# Designing an antibody Fv against a Rieske domain protein

The target is a Rieske domain-containing protein from Actinomycetes: MLKELCPVDAVATGEAARFEFASAAGNAIAIALVHSESGNWYALEDRCSHGRFKLSDGFVDEETIECTRHGAVFDLATGDPRTLPATKPVKTYPTHVRSGSVFVELDAD

The starting Fv, with its heavy (H:) and light (L:) chains each numbered sequentially, is: VH: QVQLVESGGGVVQPGRSLRLSCAASGFTFSDDDMHWVRQTTGKGLEWVAIITHDGSEKYYADSVKGRLTISRDNSKNTLYLQMNSLRVEDTALYYCARVSYTDSRADRRKVIWGQGTMVTVSS VL: DIQMTQSPSTLSASVGDRVTITCRASQSISKFLAWYQQKPGKAPNLLIYKASNLQSGVPSRFSGSGSGTEFTLTISSLQPDDFATYYCQQWLGKYTFGQGTRVEIK

Here is the predicted structure of the unmutated complex.
């Protein structure tokens, strides 16, 4: 299921933003939409897997996002932890840019 | 005023054991991951181990895996290093270290070190 | 384990000199590199986080650059307070230090 999130100019390079909505099944979904320093778009579950903190508050670079509270670093493309102490990945969602907007692919119901 | 105080160092023969302690004060100890780092004049700084804030995960340098064990007691604000089967190459000044993170990009990482405790392994 | 190699091991310099210390990783570590300064009898002090980000209170004569496998620490004009040992540290895979570079007065 393809969901429009925002215009491409809504999230600056090196920043992230939180988007909340309900899935088709009615479950709450929180997504960290990330505009990397290299200009790529990524979407991840907005929860640091090491702690219960929002990844969207984290520090973004070219390929990673760093959780603010524990310094855990995750790969933007895969959600895999890059550094200790985190060992559990964060869920990722495919992103698309179409007609000046950023879209995310949600799980099918 | 964050303070870390190591103790338990001394002179021991190869093959023996020691237990190091690190007493923490001035912060909420149970919020932070803790490290042991050692230093010699020959090799400089060498990271030894990390333990997560709740003690659930522990990671070691390959040089000490299977012989040294990191642990913590959050009720006593104390970090430990159990050192078994000690070797001459384990001779070092052992620091405990607190690594914490802020919301500021300018001072993202802060590291507080203890004064160190000396371990000498010799025959 | 990721190996970190610093060069030179010892460097003799005069006040006012430009000093460059290099650190090479055995595999790519992206920008996950820190620089520490240590003076005799004291604990290490963090200078630079994530290859190039200067910590608060560190003089602007210090700078860091690099990514991947090669990194540099530069002191643009060496001061008396800068005679110390410098360590790089990676934290992509565990936490490996370089062997250190001792900067001495000439």
């Amino acid at each position: 299921m393809l969901k429009e999130l925002c215009p491409v100019d809504a999230v600056a390079t090196g920043e992230a933003a939180r988007f909340e909505f309900a899935s088709a099944a009615g479950n709450a979904i929180a997504i960290a939409l990330v505009h990397s320093e290299s200009g790529n778009w990524y979407a991840l579950e907005d929860r640091c897997s090491h702690g219960r903190f929002k990844l969207s508050d984290g520090f973004v670079d070219e390929e990673t996002i760093e959780c603010t509270r524990h310094g855990a670093v995750f790969d933007l493309a895969t959600g895999d932890p890059r550094t200790l102490p985190a060992t559990k990945p964060v869920k990722t969602y495919p992103t698309h840019v179409r007609s000046g907007s950023v879209f995310v692919e949600l799980d099918a119901d | 005023q964050v303070q870390l105080v190591e103790s338990g160092g001394g002179v021991v023969q190869p093959g023996r054991s020691l237990r190091l302690s690190c007493a923490a004060s001035g912060f909420t100890f149970s919020d932070d991951d803790m490290h042991w780092v050692r230093q010699t004049t020959g090799k400089g700084l060498e990271w030894v181990a990390i333990i997560t804030h709740d003690g659930s995960e522990k990671y070691y340098a390959d040089s000490v895996k299977g012989r040294l064990t990191i642990s913590r007691d959050n009720s006593k604000n104390t970090l430990y290093l159990q050192m078994n089967s000690l070797r001459v190459e384990d001779t070092a000044l052992y620091y405990c270290a607190r690594v914490s993170y802020t919301d500021s990009r300018a001072d993202r990482r802060k590291v507080i070190w203890g004064q160190g405790t000396m371990v000498t392994v010799s025959s | 384990d990721i190996q970190m190699t610093q060069s030179p091991s010892t460097l003799s310099a005069s006040v006012g000199d430009r000093v460059t210390i290099t650190c090479r990783a055995s595999q790519s570590i992206s920008k996950f590199l820190a620089w520490y300064q240590q003076k005799p009898g004291k604990a290490p002090n963090l200078l630079i986080y994530k290859a190039s980000n200067l910590q608060s209170g560190v003089p602007s004569r210090f700078s860091g650059s690099g990514s991947g496998t090669e990194f540099t620490l530069t002191i643009s004009s060496l001061q008396p307070d800068d005679f110390a040992t410098y360590y790089c540290q990676q934290w992509l895979g565990k936490y490996t230090f370089g062997q250190g570079t001792r900067v001495e007065i000439k």

Everything said here about structures and binding comes from computational prediction, not from measurement.

## CDR-H2 and the contacts with Thr87, Leu84 and Glu66

The first design changes H:glutamate 57 to aspartate, and predicted affinity is essentially unchanged. H:Glu57, in CDR-H2, hydrogen bonds to the target's Thr87 (target residues carry no prefix). Aspartate keeps the charge but is a methylene shorter and finds no lasting partner, which suggests that this bond is worth little. The starting sequence remains the baseline.

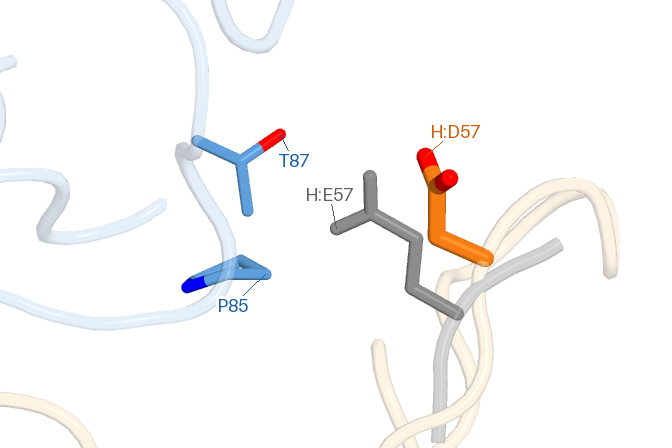
H:glutamate 57 to aspartate near Pro85 and Thr87, with the old side chain gray, the new one orange and the target's residues blue. In every panel, a dashed line is a polar contact in that particular model; a bond that most other predictions lack is treated as absent in the text.

Next come L:tyrosine 49 to lysine and L:tyrosine 95 to asparagine, and the predicted effect is negative. In the baseline, the framework residue L:Tyr49 hydrogen bonds to Glu66, while L:Tyr95 in CDR-L3 lies against Leu84 and bonds to its backbone. The model cannot place this variant reliably, so we cannot see what the replacements do, and neither is kept.

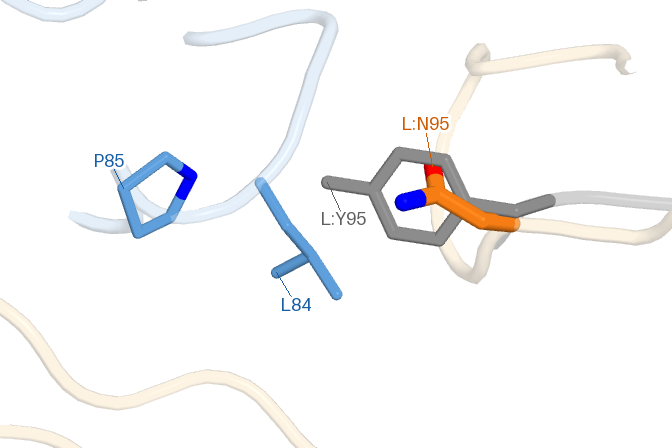
L:tyrosine 95 to asparagine, with the target's Leu84 and Pro85.

Combining H:aspartate 33 to tyrosine, H:aspartate 103 to histidine and L:tyrosine 49 to lysine gives a much lower predicted affinity. H:Asp33 only grazes His50 and Pro85, as H:Asp103 does Phe59 and Thr68. Again there is no trustworthy pose to interpret. The lysine is common to this design and the last, but it is never tested alone.

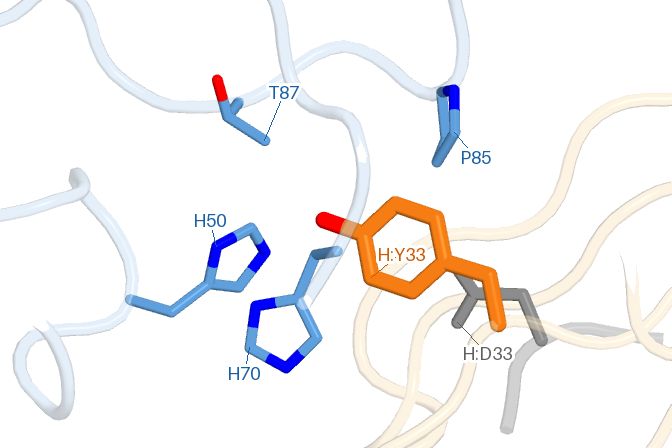
H:aspartate 33 to tyrosine, with the target's His50, His70, Pro85 and Thr87.

With H:aspartate 31 to isoleucine, H:threonine 102 to isoleucine and L:tyrosine 95 to phenylalanine, the Fv is less likely to bind, by the model. The isoleucines replace polar residues at the fringes of His70 and of Phe59 and Thr68, respectively. Phenylalanine lacks the hydroxyl that can bond to the Leu84 backbone, a plausible cost, though the pose is too uncertain to confirm it.

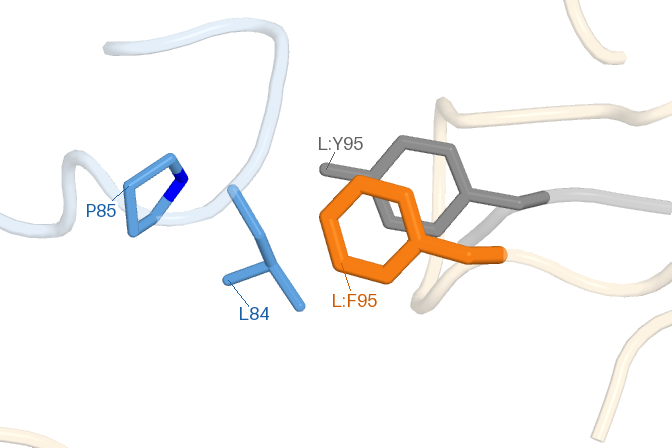
L:tyrosine 95 to phenylalanine beside the target's Leu84 and Pro85.

## The loop from Arg82 to Pro85

Changing L:leucine 92 to aspartate raises predicted affinity, and this design becomes the baseline. The leucine, in CDR-L3, simply rests against Arg82, whereas the aspartate forms a salt bridge with it. Next door, L:Gly93 gains main-chain hydrogen bonds to the backbone of Arg82 and Leu84. The benefit may come from the charge pairing, from the closer fit of the backbones, or from both.

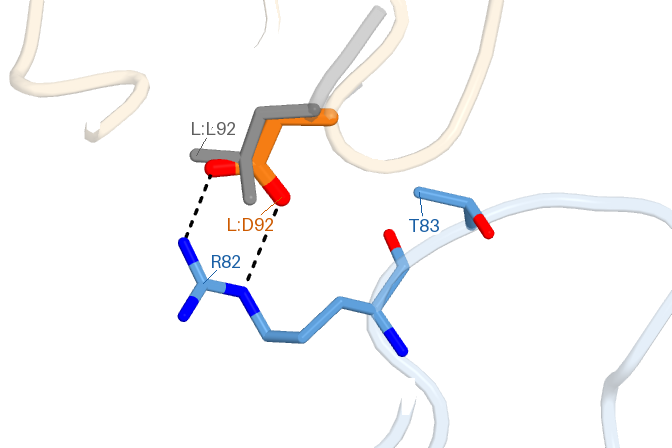
L:leucine 92 to aspartate, with the target's Arg82 and Thr83.

The next design pairs H:isoleucine 50 to phenylalanine with L:tryptophan 91 to tyrosine and is expected to be a stronger binder. Where the isoleucine scarcely reaches Leu84 and Pro85, the phenyl ring sits against both, a good match for these nonpolar side chains. L:Tyr91 preserves the tryptophan's contact with Thr83.

Elsewhere, H:Glu57 engages Thr87 and Lys88, and L:Phe32 meets Thr83. In exchange, L:Lys31 lets go of Glu62, and Glu66 loses its hydrogen bond from L:Tyr49 and its packing with H:Arg108. Both changes enter the baseline.

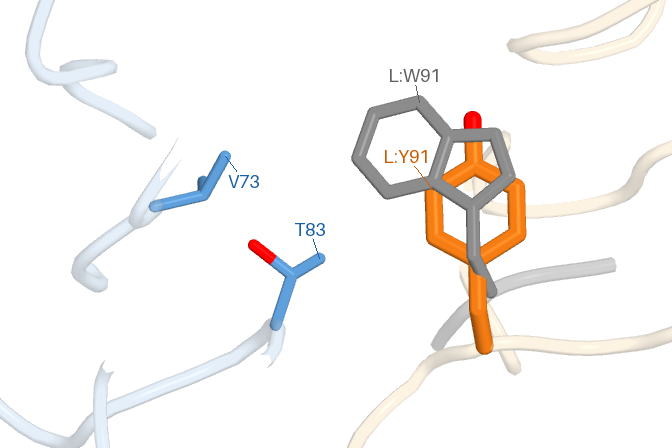
L:tryptophan 91 to tyrosine, with the target's Val73 and Thr83.

Taking L:aspartate 92 to threonine has a negative predicted effect. The neutral, beta-branched threonine only brushes Arg82 and Thr83. The salt bridge goes, and so does the backbone bond between L:Gly93 and Arg82, so this side chain seems to influence how the adjacent main chain sits.

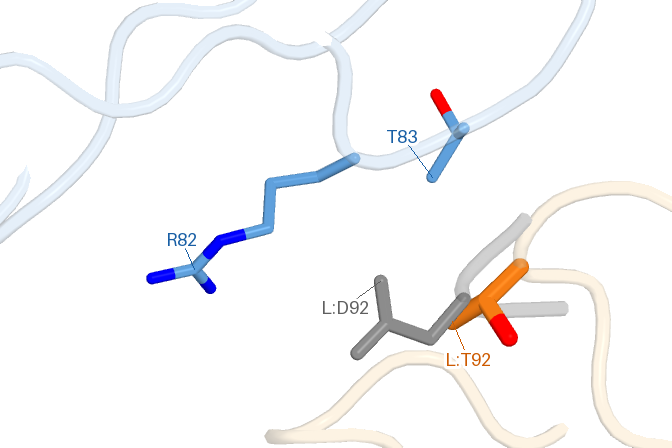
L:aspartate 92 to threonine beside the target's Arg82 and Thr83.

## CDR-H3, CDR-L3 and their neighbors

When H:threonine 102 goes to valine, predicted affinity is lower. The threonine makes only a glancing contact with Thr68, and valine, with a methyl in place of the hydroxyl, makes none that persists. The cost looks indirect: H:Arg108 loses its packing against Thr68 and its hydrogen bonds to the backbone of Cys67 and Thr68. A restored salt bridge from L:Lys31 to Glu62 apparently does not compensate.

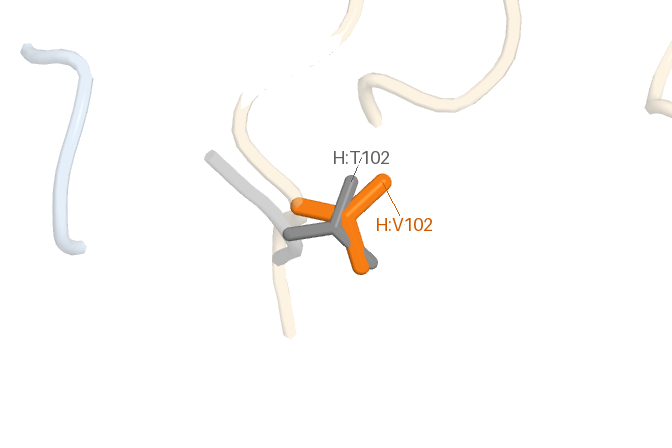
H:threonine 102 to valine, with no target residue near enough to draw.

Changing L:aspartate 92 to glutamine is expected to give a weaker binder. Glutamine lies against Arg82 without forming a salt bridge, much as the original leucine does. A longer, neutral side chain appears to suit this site less well, even when it is polar.

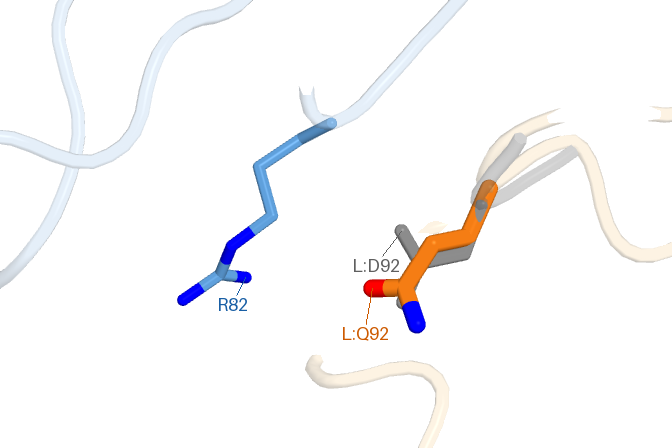
L:aspartate 92 to glutamine beside the target's Arg82.

A design with H:histidine 35 to glutamine, H:arginine 108 to leucine and L:tyrosine 91 to glutamine is far less likely to bind, by the model. H:Arg108 normally lies across Phe59 and Thr68, pairs with Glu66 and bonds to the backbone of Cys67 and Thr68. Leucine cannot make those polar interactions and disengages. H:Gln35 loses the histidine's light touch on Leu84, and L:Gln91 only skims Arg82 through Leu84.

The whole pose shifts, gaining packing around Pro85, Thr87 and Lys88 while losing some at Phe59 and Gly71. Removal of the arginine is the obvious suspect, but the other changes may share the blame.

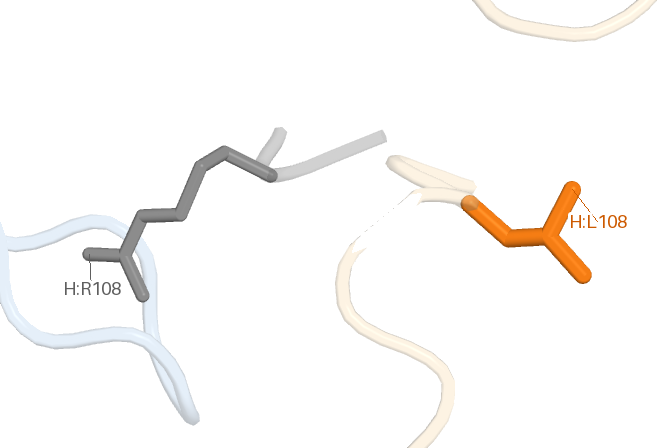
H:arginine 108 to leucine, with the old binder overlaid on the new pose and no target residue close enough to draw.

Reverting H:phenylalanine 50 to isoleucine lowers predicted affinity. Isoleucine still contacts Leu84, now joined by H:Trp47, but no longer covers Pro85. H:Asp33 also comes off Pro85, and H:Glu57 loses its bond to Thr87. This isolates half of the earlier paired change and shows that the phenylalanine matters in the model, probably because its ring spans both Leu84 and Pro85.

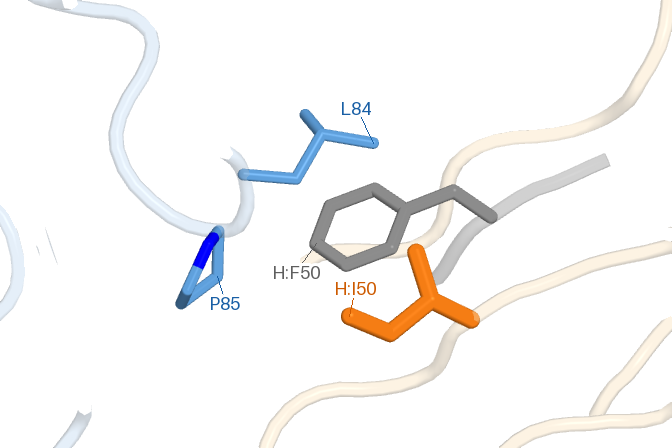
H:phenylalanine 50 to isoleucine, with the target's Leu84 and Pro85.

For L:glycine 93 to asparagine, the predicted effect is negative. The glycine bonds to Arg82 backbone to backbone, whereas asparagine holds no stable contact, and the salt bridge from H:Glu57 to Lys88 also disappears. Glycine may permit a close approach or a loop conformation that a side chain disfavors.

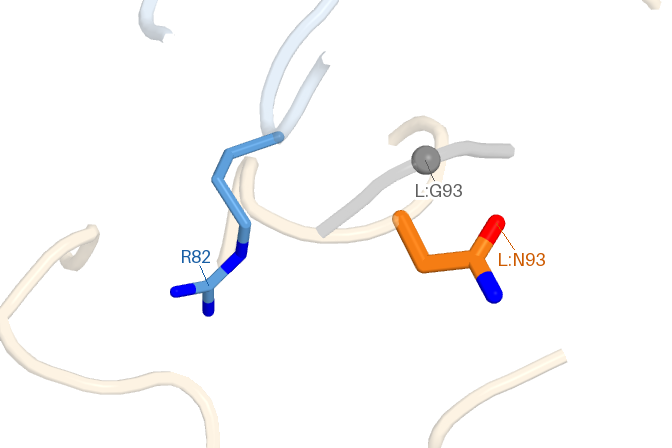
L:glycine 93 to asparagine beside the target's Arg82.

Together, H:tyrosine 101 to leucine and L:serine 30 to isoleucine are expected to make a weaker binder. The tyrosine ring lies on His70 and Gly71, and leucine loses that contact, perhaps because the patch prefers a flat face. L:Ile30 meets Arg82 more fully than the serine does.

CDR-H3 also trades partners. H:Thr102 bonds to Glu66 and H:Ser104 engages Thr68, while H:Arg105 and H:Arg108 leave Phe59 and the latter loses its salt bridge to Glu66. Neither change is carried forward.

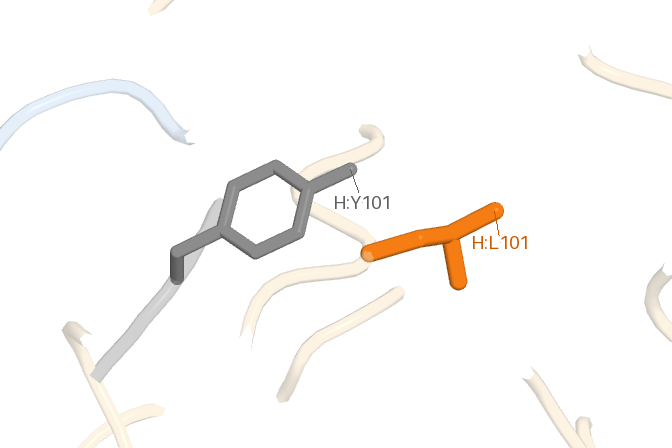
H:tyrosine 101 to leucine, with the old binder overlaid on the new pose and no target residue within drawing range.

## Around Lys88 and Arg82

H:glutamate 57 to aspartate returns on the current baseline, and the predicted effect is neutral. This time the aspartate keeps both the hydrogen bond to Thr87 and the salt bridge to Lys88, and it also rests against Thr87. Either acid seems to serve, and the glutamate stays.

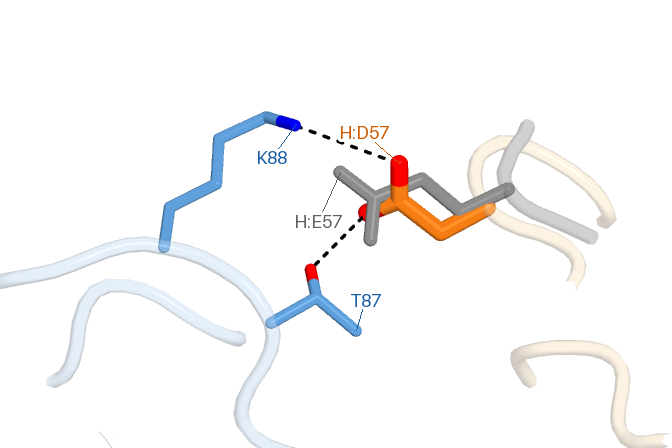
H:glutamate 57 to aspartate, with the target's Thr87 and Lys88.

Changing L:aspartate 92 to asparagine leaves predicted affinity about level. Asparagine makes only slight contact with Arg82 and no salt bridge, so charge alone cannot explain the preference here. It shares aspartate's size and shape, which leucine matches only without the polar atoms and threonine and glutamine do not match at all. A short, planar polar group may be what this loop needs. The baseline keeps the aspartate.

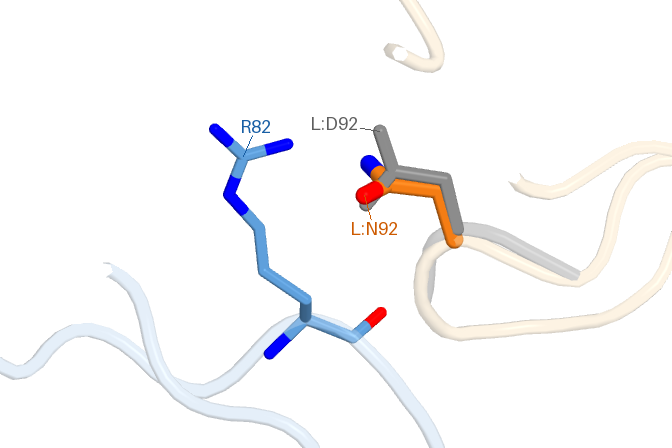
L:aspartate 92 to asparagine beside the target's Arg82.

With H:serine 104 to isoleucine, L:tyrosine 91 to phenylalanine and L:glycine 93 to asparagine, predicted affinity is far lower. The serine only grazes Phe59, while the bulkier isoleucine settles against Glu66 and Thr68. L:Phe91 retains the contact with Thr83, but L:Asn93 again forfeits the backbone bond to Arg82.

Although new polar contacts form with Asp61 and Glu66, H:Tyr101 leaves His70 and Gly71, and H:Arg105 leaves Phe59. The asparagine is unfavorable even alone, and a disturbed CDR-H3 plausibly adds to the loss.

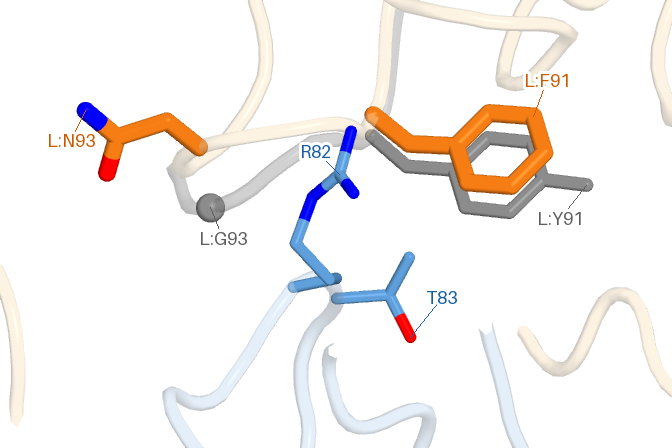
L:glycine 93 to asparagine and L:tyrosine 91 to phenylalanine, with the target's Arg82 and Thr83.

## The surface around His70

Another design combines H:aspartate 33 to leucine, H:tyrosine 101 to phenylalanine and L:serine 30 to asparagine, and it is more likely to bind, by the model. H:Leu33 contacts His70 as well as Pro85, replacing a charge next to the proline with a nonpolar group. H:Phe101 holds His70 and Gly71, so that contact needs no hydroxyl. L:Asn30 swaps a faint contact with Arg82 for a hydrogen bond to Glu63.

The backbone of H:Asp31 also gains a bond to His70, while H:Glu57 releases Thr87 and Lys88. No single change can be credited, and all three join the baseline.

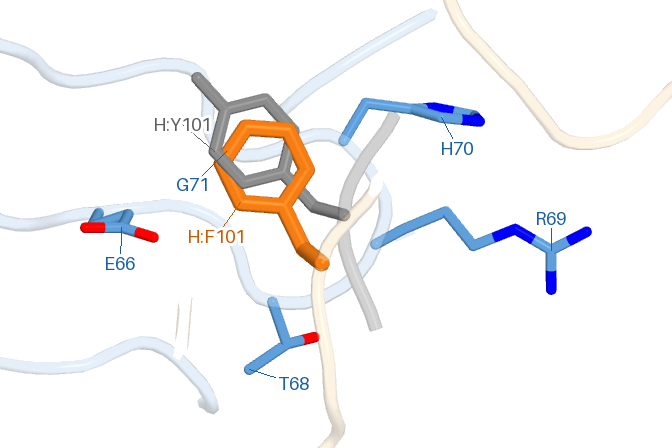
H:tyrosine 101 to phenylalanine, with the target's Glu66, Thr68, Arg69, His70 and Gly71.

Changing H:leucine 33 to valine, H:phenylalanine 101 to valine and H:arginine 108 to tyrosine has a strongly negative predicted effect. The valines appear too small: H:Val33 keeps Pro85 but loses His70, and H:Val101 hardly reaches His70 and Gly71. H:Tyr108 reproduces none of the arginine's interactions. H:His53 also comes off His70, and H:Arg105 loses its bond to the Val60 backbone. Adjacent patches suffer together, so their shares of the loss cannot be separated.

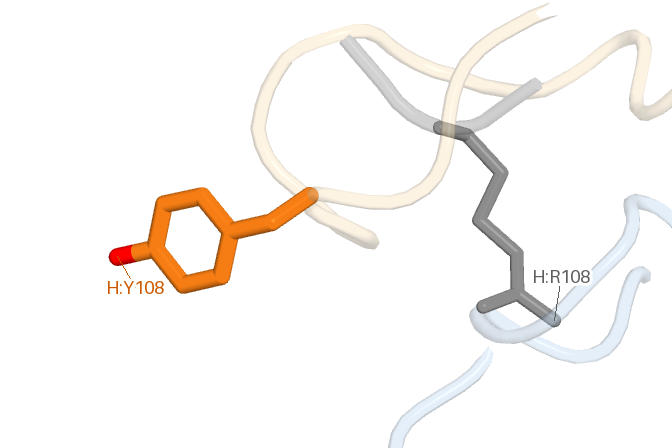
H:arginine 108 to tyrosine, with the old binder overlaid on the new pose and no target residue near enough to show.

## The whole interface

The best design overall carries H:Leu33, H:Phe50, H:Phe101, L:Asn30, L:Tyr91 and L:Asp92. Its predicted affinity is far higher than that of the starting Fv, and its interface is modelled with confidence.

Its sequence is: VH: QVQLVESGGGVVQPGRSLRLSCAASGFTFSDDLMHWVRQTTGKGLEWVAFITHDGSEKYYADSVKGRLTISRDNSKNTLYLQMNSLRVEDTALYYCARVSFTDSRADRRKVIWGQGTMVTVSS VL: DIQMTQSPSTLSASVGDRVTITCRASQSINKFLAWYQQKPGKAPNLLIYKASNLQSGVPSRFSGSGSGTEFTLTISSLQPDDFATYYCQQYDGKYTFGQGTRVEIK

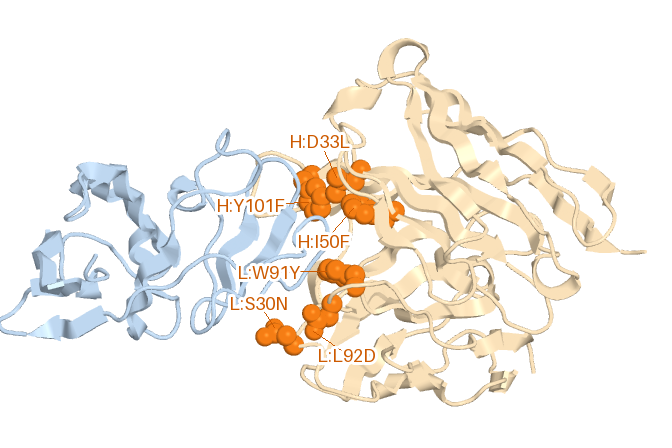
The final complex, with the target pale blue, the binder pale orange and the side chains that differ from the start as orange spheres.

The predictions favor large nonpolar side chains over the target's His70, Gly71, Leu84 and Pro85. That means phenylalanine at H:50, an aromatic ring at H:101 and leucine at H:33, although only the first is tested alone. Along Arg82 and Thr83, they favor aspartate or asparagine at L:92, glycine at L:93 for backbone pairing, and probably an aromatic residue at L:91.

Against the target's acidic residues, the favored design offers positive charges and hydrogen bond donors. H:Arg108 pairs with Glu66 and grips the nearby backbone, H:Arg105 pairs with Glu37, and both lie on Phe59. L:Lys50, L:Lys31 and L:Asn30 meet Asp61, Glu62 and Glu63, respectively. At H:57, either acid is tolerated.

The model disfavors isoleucine at H:50, valine at H:102, asparagine at L:93, and leucine, threonine or glutamine at L:92. Designs that replace H:Arg108, L:Tyr49 or L:Tyr95, or remove the ring at H:101, also have lower predicted affinity, though always alongside other changes. Even the small polar residues of CDR-H3 deserve care, because they may help position the arginine that makes the contacts.